Scientist: The target is the polymerase beta domain protein region protein from an unclassified Parcubacteria group organism, possibly just one domain of it: MLRLSNTTKNKLQKLGVGIVYLFGSQAQKTATRQSDIDIGIVFVDPKKSVRHRLKLYTTIHTMVEGGAFTNMDGSRLDISFLQQANPALAMAAMQYGVVLFEQSPIFRANFEEQALKLYVDYLPLKYAYEKANFAAFA

The starting nanobody, numbered sequentially along its chain, is: EVQLVESGGGLVQPGGSLRLSCAASDYTFSSYDLGWYRQAPGKGREFVAAILSGGSIDYADSVKGRFTISRDNSKNTVYLQMNSLRAEDTAVYYCAALTVRLRIKLYWGQGTQVTVSS

Predicted complex (target, then binder):
């Protein structure tokens, strides 16, 4: 299981990060050595995360790539700012992901409630996509 | 694949000026967040300046008032005007581009050397 060091958690908190999810094949234990590492980031103040997006992304990417996780050999790092992402991605992170860091349980509960509301508004598009993929396998 | 090519580096005396340019190979340039980073010998890569697709601009505290980032979407180019240069500004300067379409992707240029010495 991938984990964040206390040093990395402190640095993320100072950057205004409120939640870190690990999701995708790594969280679902389907990972191979060539699987992507999917990291979902939730910021305490999403307006600041848009304003400083490049700086925050490069800082977090370097921090995670530079040894925040063990055994990164052969893996591709994919970082998403969940408040700026497709609602389906945020839902996947919270539904199937593992929480690596949270500022507080109340902050995470509030984020996940909002993410669910946005996902419900997205559902007609998601169901159309799933019907197409399911029909291909049926 | 976005390719970034920096130019405009060189040797300059303290107090002098240089203008760095970074040309991008991609026609969707206007949608990128763009920035400049620098790396001095033996040190990590340090943020210098960013200009987002929405126009927001950010600077490192060490360069505020001396450096100006700008972009020209018609030329697919981001610039860094560096004034009042100091010895501590000596570094390799890297252009960065962040595409934010469906997934965030980060691209780096090869770097251009800036040397400030008398």
């Amino acid at each position: 299981m991938l984990r964040l060091s206390n040093t990395t958690k402190n640095k993320l908190q100072k950057l205004g990060v409120g939640i870190v999810y690990l999701f995708g094949s790594q969280a679902q234990k389907t990972a191979t050595r060539q699987s992507d590492i999917d990291i979902g980031i939730v910021f305490v103040d999403p307006k600041k995360s848009v304003r400083h997006r490049l700086k925050l992304y490069t800082t977090i990417h370097t921090m995670v790539e530079g040894g925040a996780f063990t055994n990164m050999d052969g893996s591709r790092l994919d970082i998403s700012f969940l408040q700026q992402a497709n609602p389906a991605l945020a839902m996947a992170a919270m539904q199937y992901g593992v929480v690596l860091f949270e500022q507080s349980p109340i902050f995470r509960a509030n984020f996940e409630e909002q993410a669910l509301k946005l996902y419900v508004d997205y559902l007609p598009l998601k169901y159309a996509y799933e019907k197409a993929n399911f029909a291909a396998f049926a | 694949e976005v390719q970034l090519v920096e130019s405009g580096g060189g040797l300059v005396q303290p107090g002098g000026s240089l203008r760095l340019s970074c040309a991008a190979s991609d026609y969707t340039f206007s949608s990128y967040d763009l920035g400049w980073y620098r790396q001095a010998p033996g040190k990590g890569r340090e943020f210098v300046a960013a200009i987002l697709s929405g126009g927001s601009i950010d600077y490192a505290d060490s360069v505020k008032g001396r450096f100006t980032i700008s972009r020209d979407n018609s030329k697919n180019t981001v610039y860094l005007q560096m004034n009042s240069l100091r010895a501590e500004d000596t570094a390799v300067y890297y252009c960065a581009a962040l595409t934010v379409r469906l997934r965030i992707k980060l691209y780096w240029g090869q770097g251009t050397q800036v040397t400030v010495s008398s």

Colleague: Every structure and outcome here is a model's prediction, untested by experiment.

Scientist: How does V100D/L106M alter the way the binder recognises the target?

Colleague: Predicted recognition worsens sharply. In the starting design, our reference, CDR3's Val100 rests against target Arg53, and Leu106 against target Tyr57 and Thr58. The variant has no reliable placement. Either mutation could be disturbing that nonpolar packing.

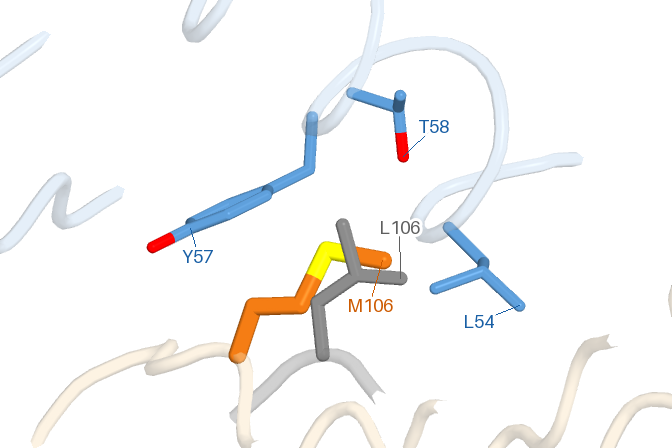
L106M beside target Leu54, Tyr57 and Thr58, with the old side chain gray, the new one orange and target residues blue. In every panel, a dashed line is a polar contact in that particular model; the text goes by what most predictions agree on, which may be fewer bonds.

Scientist: What's your best estimate of whether D33V/L98I strengthens, weakens or preserves binding?

Colleague: It weakens it greatly, by this estimate. Asp33 in CDR1 forms a salt bridge with target Arg53, while Leu98 in CDR3 lies against target Arg53, Leu54 and Tyr57. Valine removes the charge and isoleucine shifts the branching. No convincing complex emerges, and I can't separate their effects.

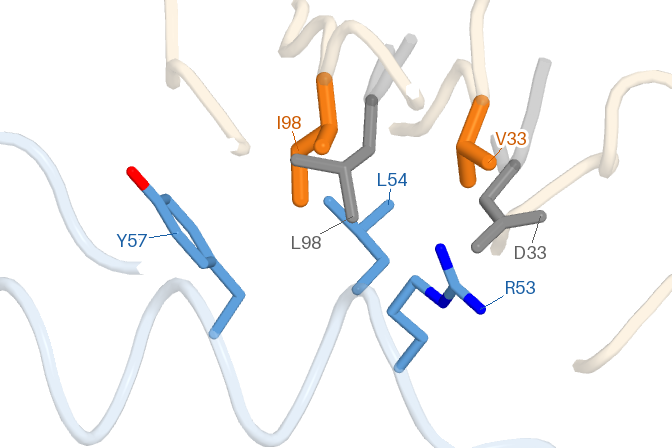
D33V/L98I with target Arg53, Leu54 and Tyr57.

Scientist: Would the D33N variant bind more weakly than the reference, or more strongly?

Colleague: Far more weakly, the model predicts. Asparagine keeps aspartate's size but cannot form the salt bridge to target Arg53, and the binding pose becomes uncertain. That suggests the negative charge itself matters.

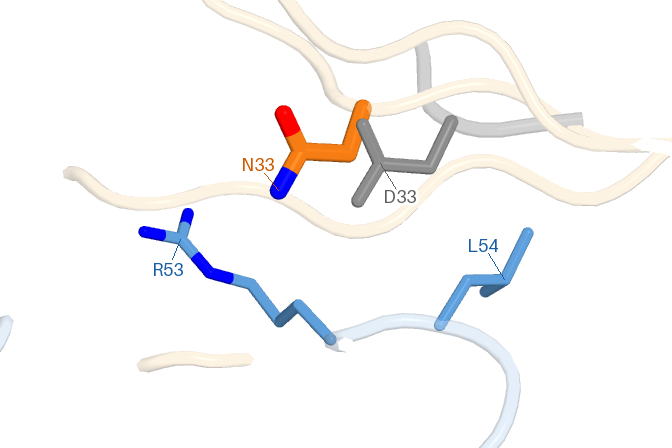
D33N with target Arg53 and Leu54.

Scientist: Is the S56D/L106K variant likely to gain or lose affinity?

Colleague: It's predicted to lose a great deal. CDR2's Ser56 only grazes target Arg51, whereas Leu106 sits on target Tyr57 and Thr58. The model can't place this variant reliably. Putting lysine's charge into a packed spot may be costly, though the aspartate could also contribute.

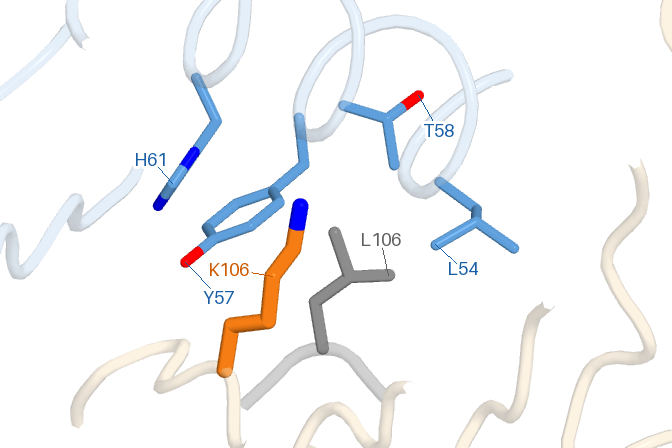
L106K with target Leu54, Tyr57, Thr58 and His61.

Scientist: Does L52P/L98W leave affinity intact?

Colleague: No, predicted affinity drops steeply. CDR2's Leu52 leans on target Arg51, and Leu98 on target Arg53, Leu54 and Tyr57. Proline might distort CDR2, and tryptophan might crowd the target helix, but with no dependable pose, neither is singled out.

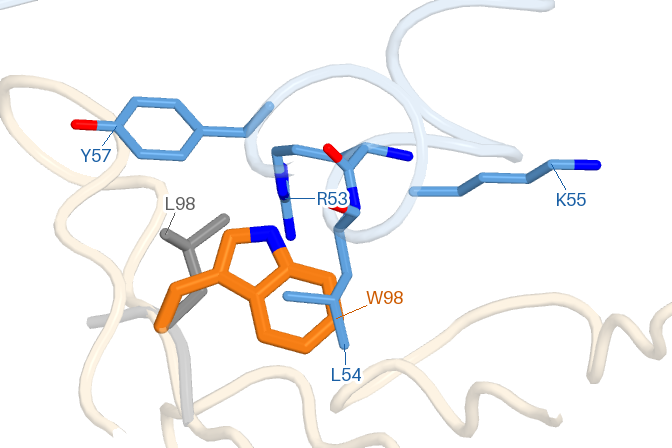
L98W laid onto the earlier design's pose, with target Arg53, Leu54, Lys55 and Tyr57.

Scientist: How does R103P/I104L, in CDR3, alter recognition?

Colleague: Predicted recognition improves, and this becomes the reference. Arg103 forms salt bridges with target Asp38 and Asp78, while Pro103 makes no lasting contact. Leu104 keeps isoleucine's contact with target Tyr57 and adds Phe81, and the binder's Leu102 now meets target Ala85. Extra nonpolar packing or a stiffer loop may outweigh the lost bridges, but neither mutation can claim the credit alone.

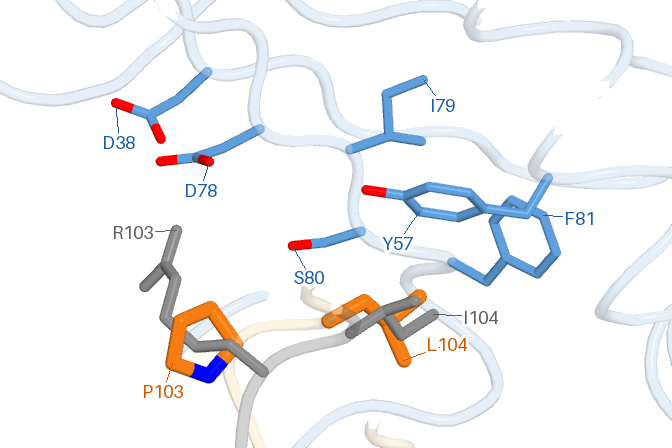
R103P/I104L with target Asp38, Tyr57, Asp78, Ile79, Ser80 and Phe81.

Scientist: Would you estimate that L102W strengthens, weakens or preserves binding?

Colleague: It preserves it, by this estimate. Leu102 lies against target Ala85 and Asn86; tryptophan instead hydrogen-bonds to target Ser80 and touches Leu89. The exchange seems roughly even, so the reference stays.

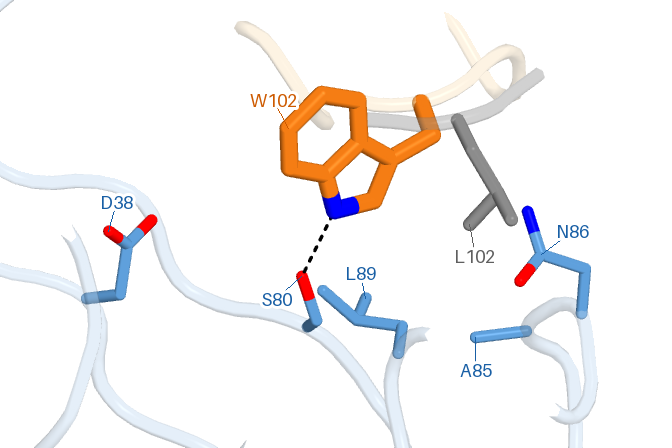
L102W with target Asp38, Ser80, Ala85, Asn86 and Leu89.

Scientist: Would the L52F variant bind more weakly or more strongly?

Colleague: Much more weakly, by prediction. Leu52 rests on target Arg51, and with phenylalanine the complex no longer takes a clear shape. The rigid ring may fit this surface less well than leucine.

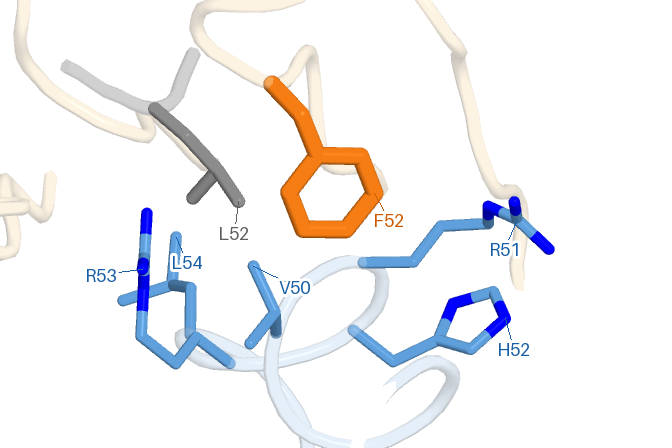
L52F with target Val50, Arg51, His52, Arg53 and Leu54.

Scientist: Is D33F/D58S likely to gain or lose affinity?

Colleague: It's expected to lose heavily. Phenylalanine gives up Asp33's salt bridge to target Arg53, and serine replaces CDR2's Asp58, which hydrogen-bonds to target His52. No trustworthy pose remains. Losing Asp33's charge could be enough, so this says little about Asp58.

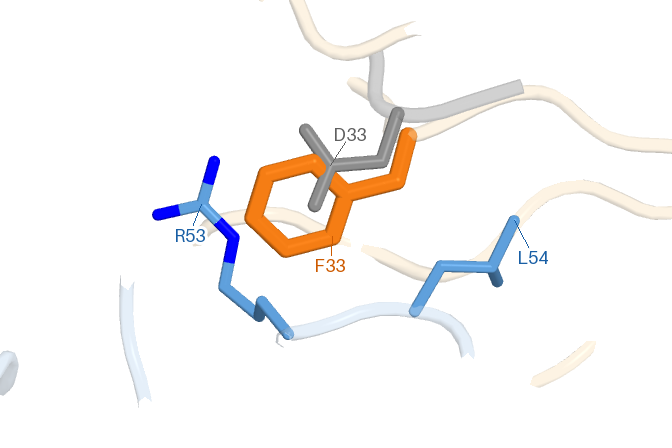
D33F laid onto the earlier design's pose, with target Arg53 and Leu54.

Scientist: Does Y32L leave affinity intact?

Colleague: Predicted affinity actually increases, so Y32L joins the reference. Neither tyrosine nor leucine at this CDR1 position keeps contact with the target, and framework Trp108 loses its packing against target Thr58. The contacts don't explain the gain; an indirect effect on neighbouring Asp33 is only a guess.

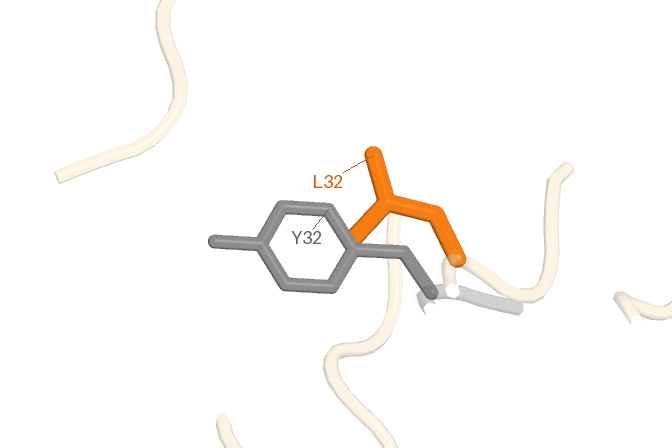
Y32L, with no target residue close enough to draw.

Scientist: How does L52F alter recognition now that Leu32 is present?

Colleague: Predicted recognition worsens, though less severely than before. Here Leu52 sits against target Arg53, whereas phenylalanine merely brushes Arg51 and Arg53. The binder's Trp108 regains target Thr58, apparently without making up for the looser fit.

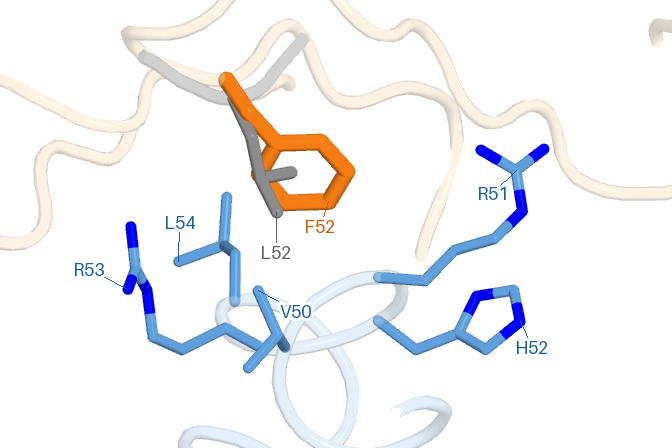
L52F with target Val50, Arg51, His52, Arg53 and Leu54.

Scientist: What's your estimate for A50L: stronger, weaker or preserved binding?

Colleague: Far weaker, by this estimate. CDR2's Ala50 presses its methyl group against target Leu54, and with leucine the model finds no settled arrangement. Leucine's forked, nonpolar end may be hard to accommodate there.

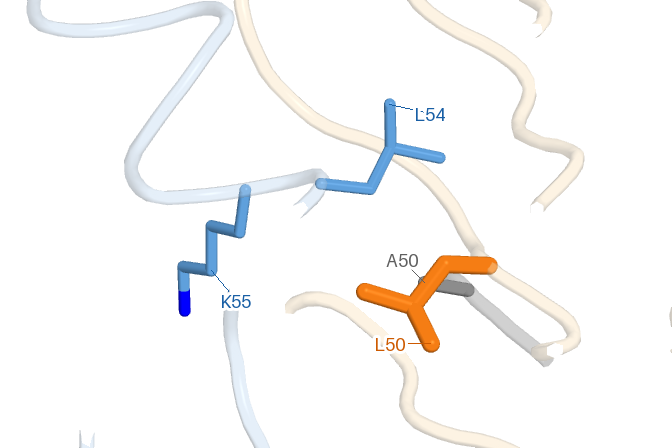
A50L with target Leu54 and Lys55.

Scientist: Would the A50N variant bind more weakly than the reference, or more strongly?

Colleague: Probably neither; the predictions are roughly equal. Asparagine only skims target Leu54 and Lys55, while the binder's Leu102 picks up target Asn86 and Trp108 picks up Thr58. Asparagine is nearly leucine's size, so shape or polarity presumably matters at position 50 as well as bulk. Ala50 stays.

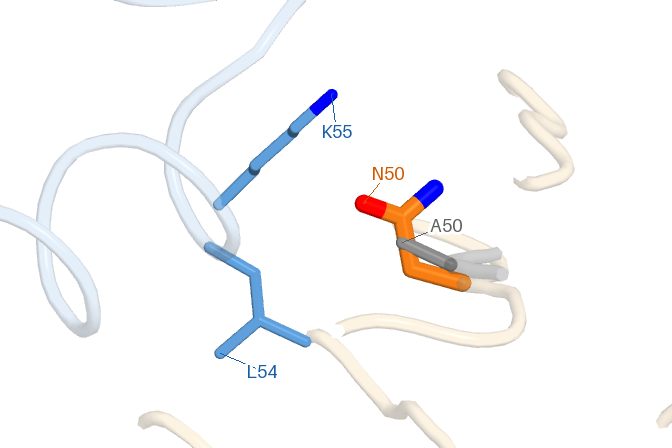
A50N with target Leu54 and Lys55.

Scientist: Is D33N likely to gain or lose affinity on the current reference?

Colleague: It's predicted to lose a lot again. Without the salt bridge to target Arg53, the binder has no well-defined position. The mutations carried forward don't appear to relieve its dependence on that charge.

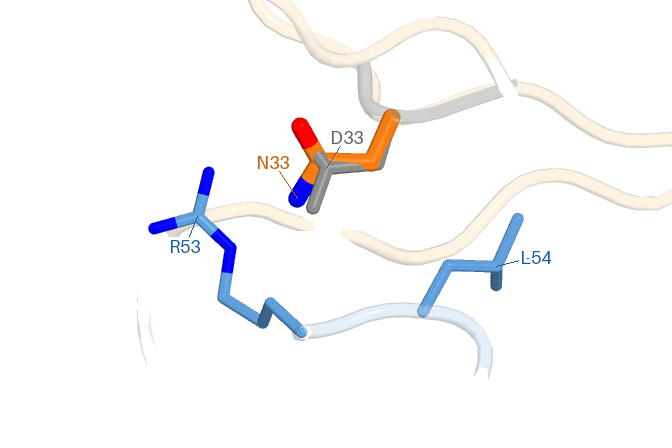
D33N laid onto the earlier design's pose, with target Arg53 and Leu54.

Scientist: Does S53I leave affinity intact?

Colleague: Yes, predicted affinity holds. The binder's Ser53, in CDR2, hardly reaches target Arg53, and isoleucine comes no closer to a firm contact. The position seems peripheral, and the reference keeps serine.

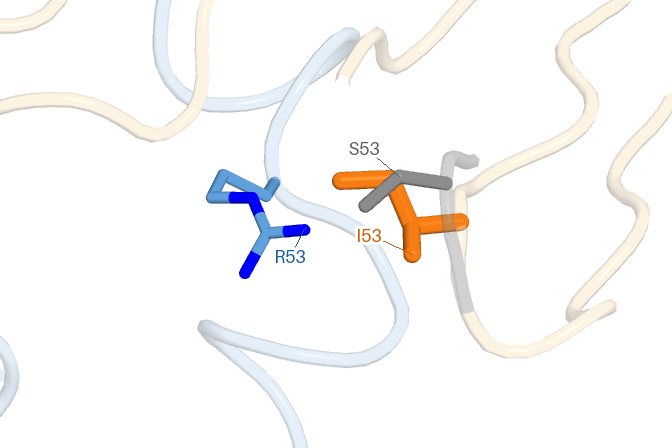
S53I with target Arg53.

Scientist: How does L98W on its own alter recognition?

Colleague: Predicted recognition worsens dramatically. Leu98 nestles against target Arg53, Leu54 and Tyr57, and tryptophan leaves no credible pose. This time the mutation is isolated, and the likely reading is that its double ring doesn't fit.

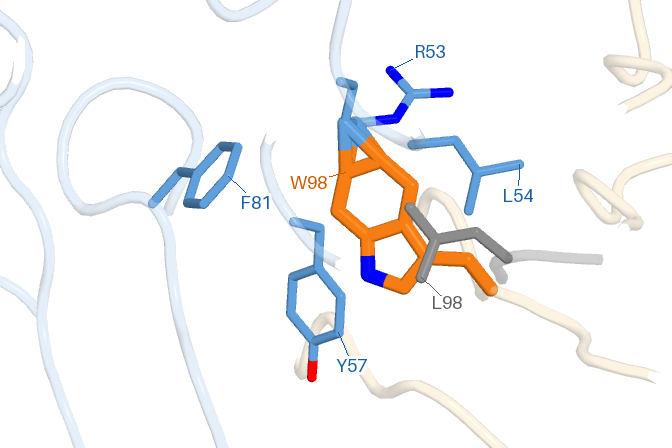
L98W with target Arg53, Leu54, Tyr57 and Phe81.

Scientist: Would you estimate that L102G strengthens, weakens or preserves binding?

Colleague: It strengthens it, by this estimate, and the variant becomes the reference. Leu102 touches target Ala85, while glycine has no persistent contact, so the contacts don't account for the gain. Glycine may let CDR3 turn more comfortably before Pro103, something neither leucine nor tryptophan would offer.

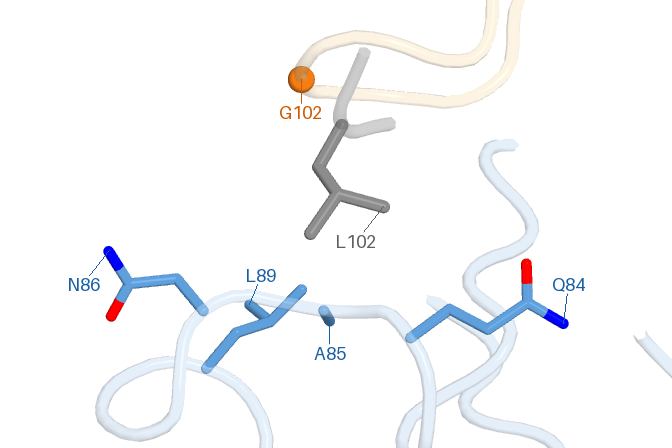
L102G with target Gln84, Ala85, Asn86 and Leu89.

Scientist: Would the S53T variant bind more weakly or more strongly?

Colleague: Probably neither; it's predicted to be about equal. Threonine turns serine's glancing contact with target Arg53 into a hydrogen bond, perhaps one that gains little over bonding to water. Ser53 stays.

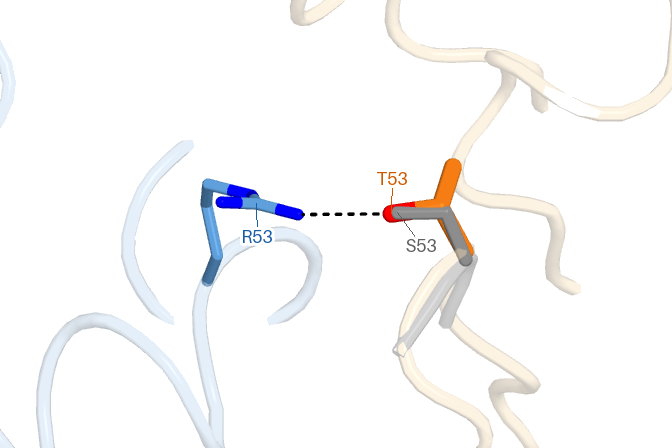
S53T with target Arg53.

Scientist: Which design comes out best overall?

Colleague: The one carrying Y32L/L102G/R103P/I104L. It's predicted to be far better than the start, with moderate confidence in its interface: EVQLVESGGGLVQPGGSLRLSCAASDYTFSSLDLGWYRQAPGKGREFVAAILSGGSIDYADSVKGRFTISRDNSKNTVYLQMNSLRAEDTAVYYCAALTVRGPLKLYWGQGTQVTVSS

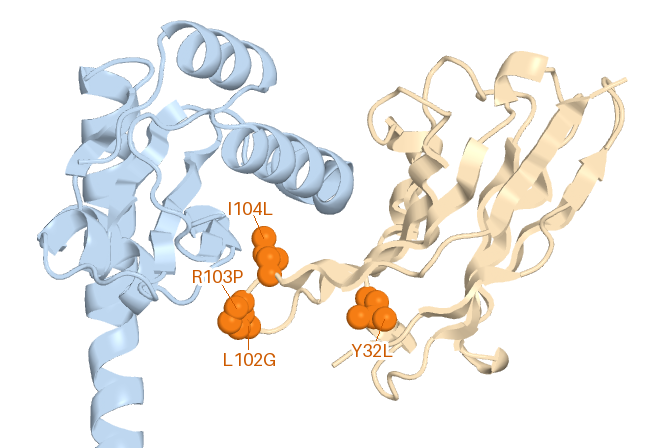
The whole final complex, with the target pale blue, the binder pale orange and side chains that differ from the start as orange spheres.

Scientist: What does this target want from a binder?

Colleague: The predictions favor a grip on the helical stretch from target Arg51 to Thr58. The clearest requirement is a negative charge at binder position 33, facing target Arg53. Beside it, they favor moderately sized aliphatic side chains: Leu98 on target Leu54 and Tyr57, Val100 on Arg53, Leu104 on Tyr57 and Phe81, and Leu106 on Tyr57 and Thr58. The evidence for the last three comes only from contacts and paired mutations.

The binder's framework helps too, with Tyr37 hydrogen-bonding to target Thr58 and Phe47 lying against target Lys55. In CDR2, Ser56 and the backbone of Ile57 engage target Arg51, and Asp58 hydrogen-bonds to target His52. The binder's Lys105 sits near target Arg76, a possible repulsion that no variant probes.

The predictions argue against neutralising Asp33, or placing tryptophan at 98, phenylalanine at 52 or leucine at 50, while binder position 53 tolerates both substitutions tried. They also favor Leu32 and Gly102, and accept Pro103 alongside Leu104, although none of those three positions holds a steady contact with the target.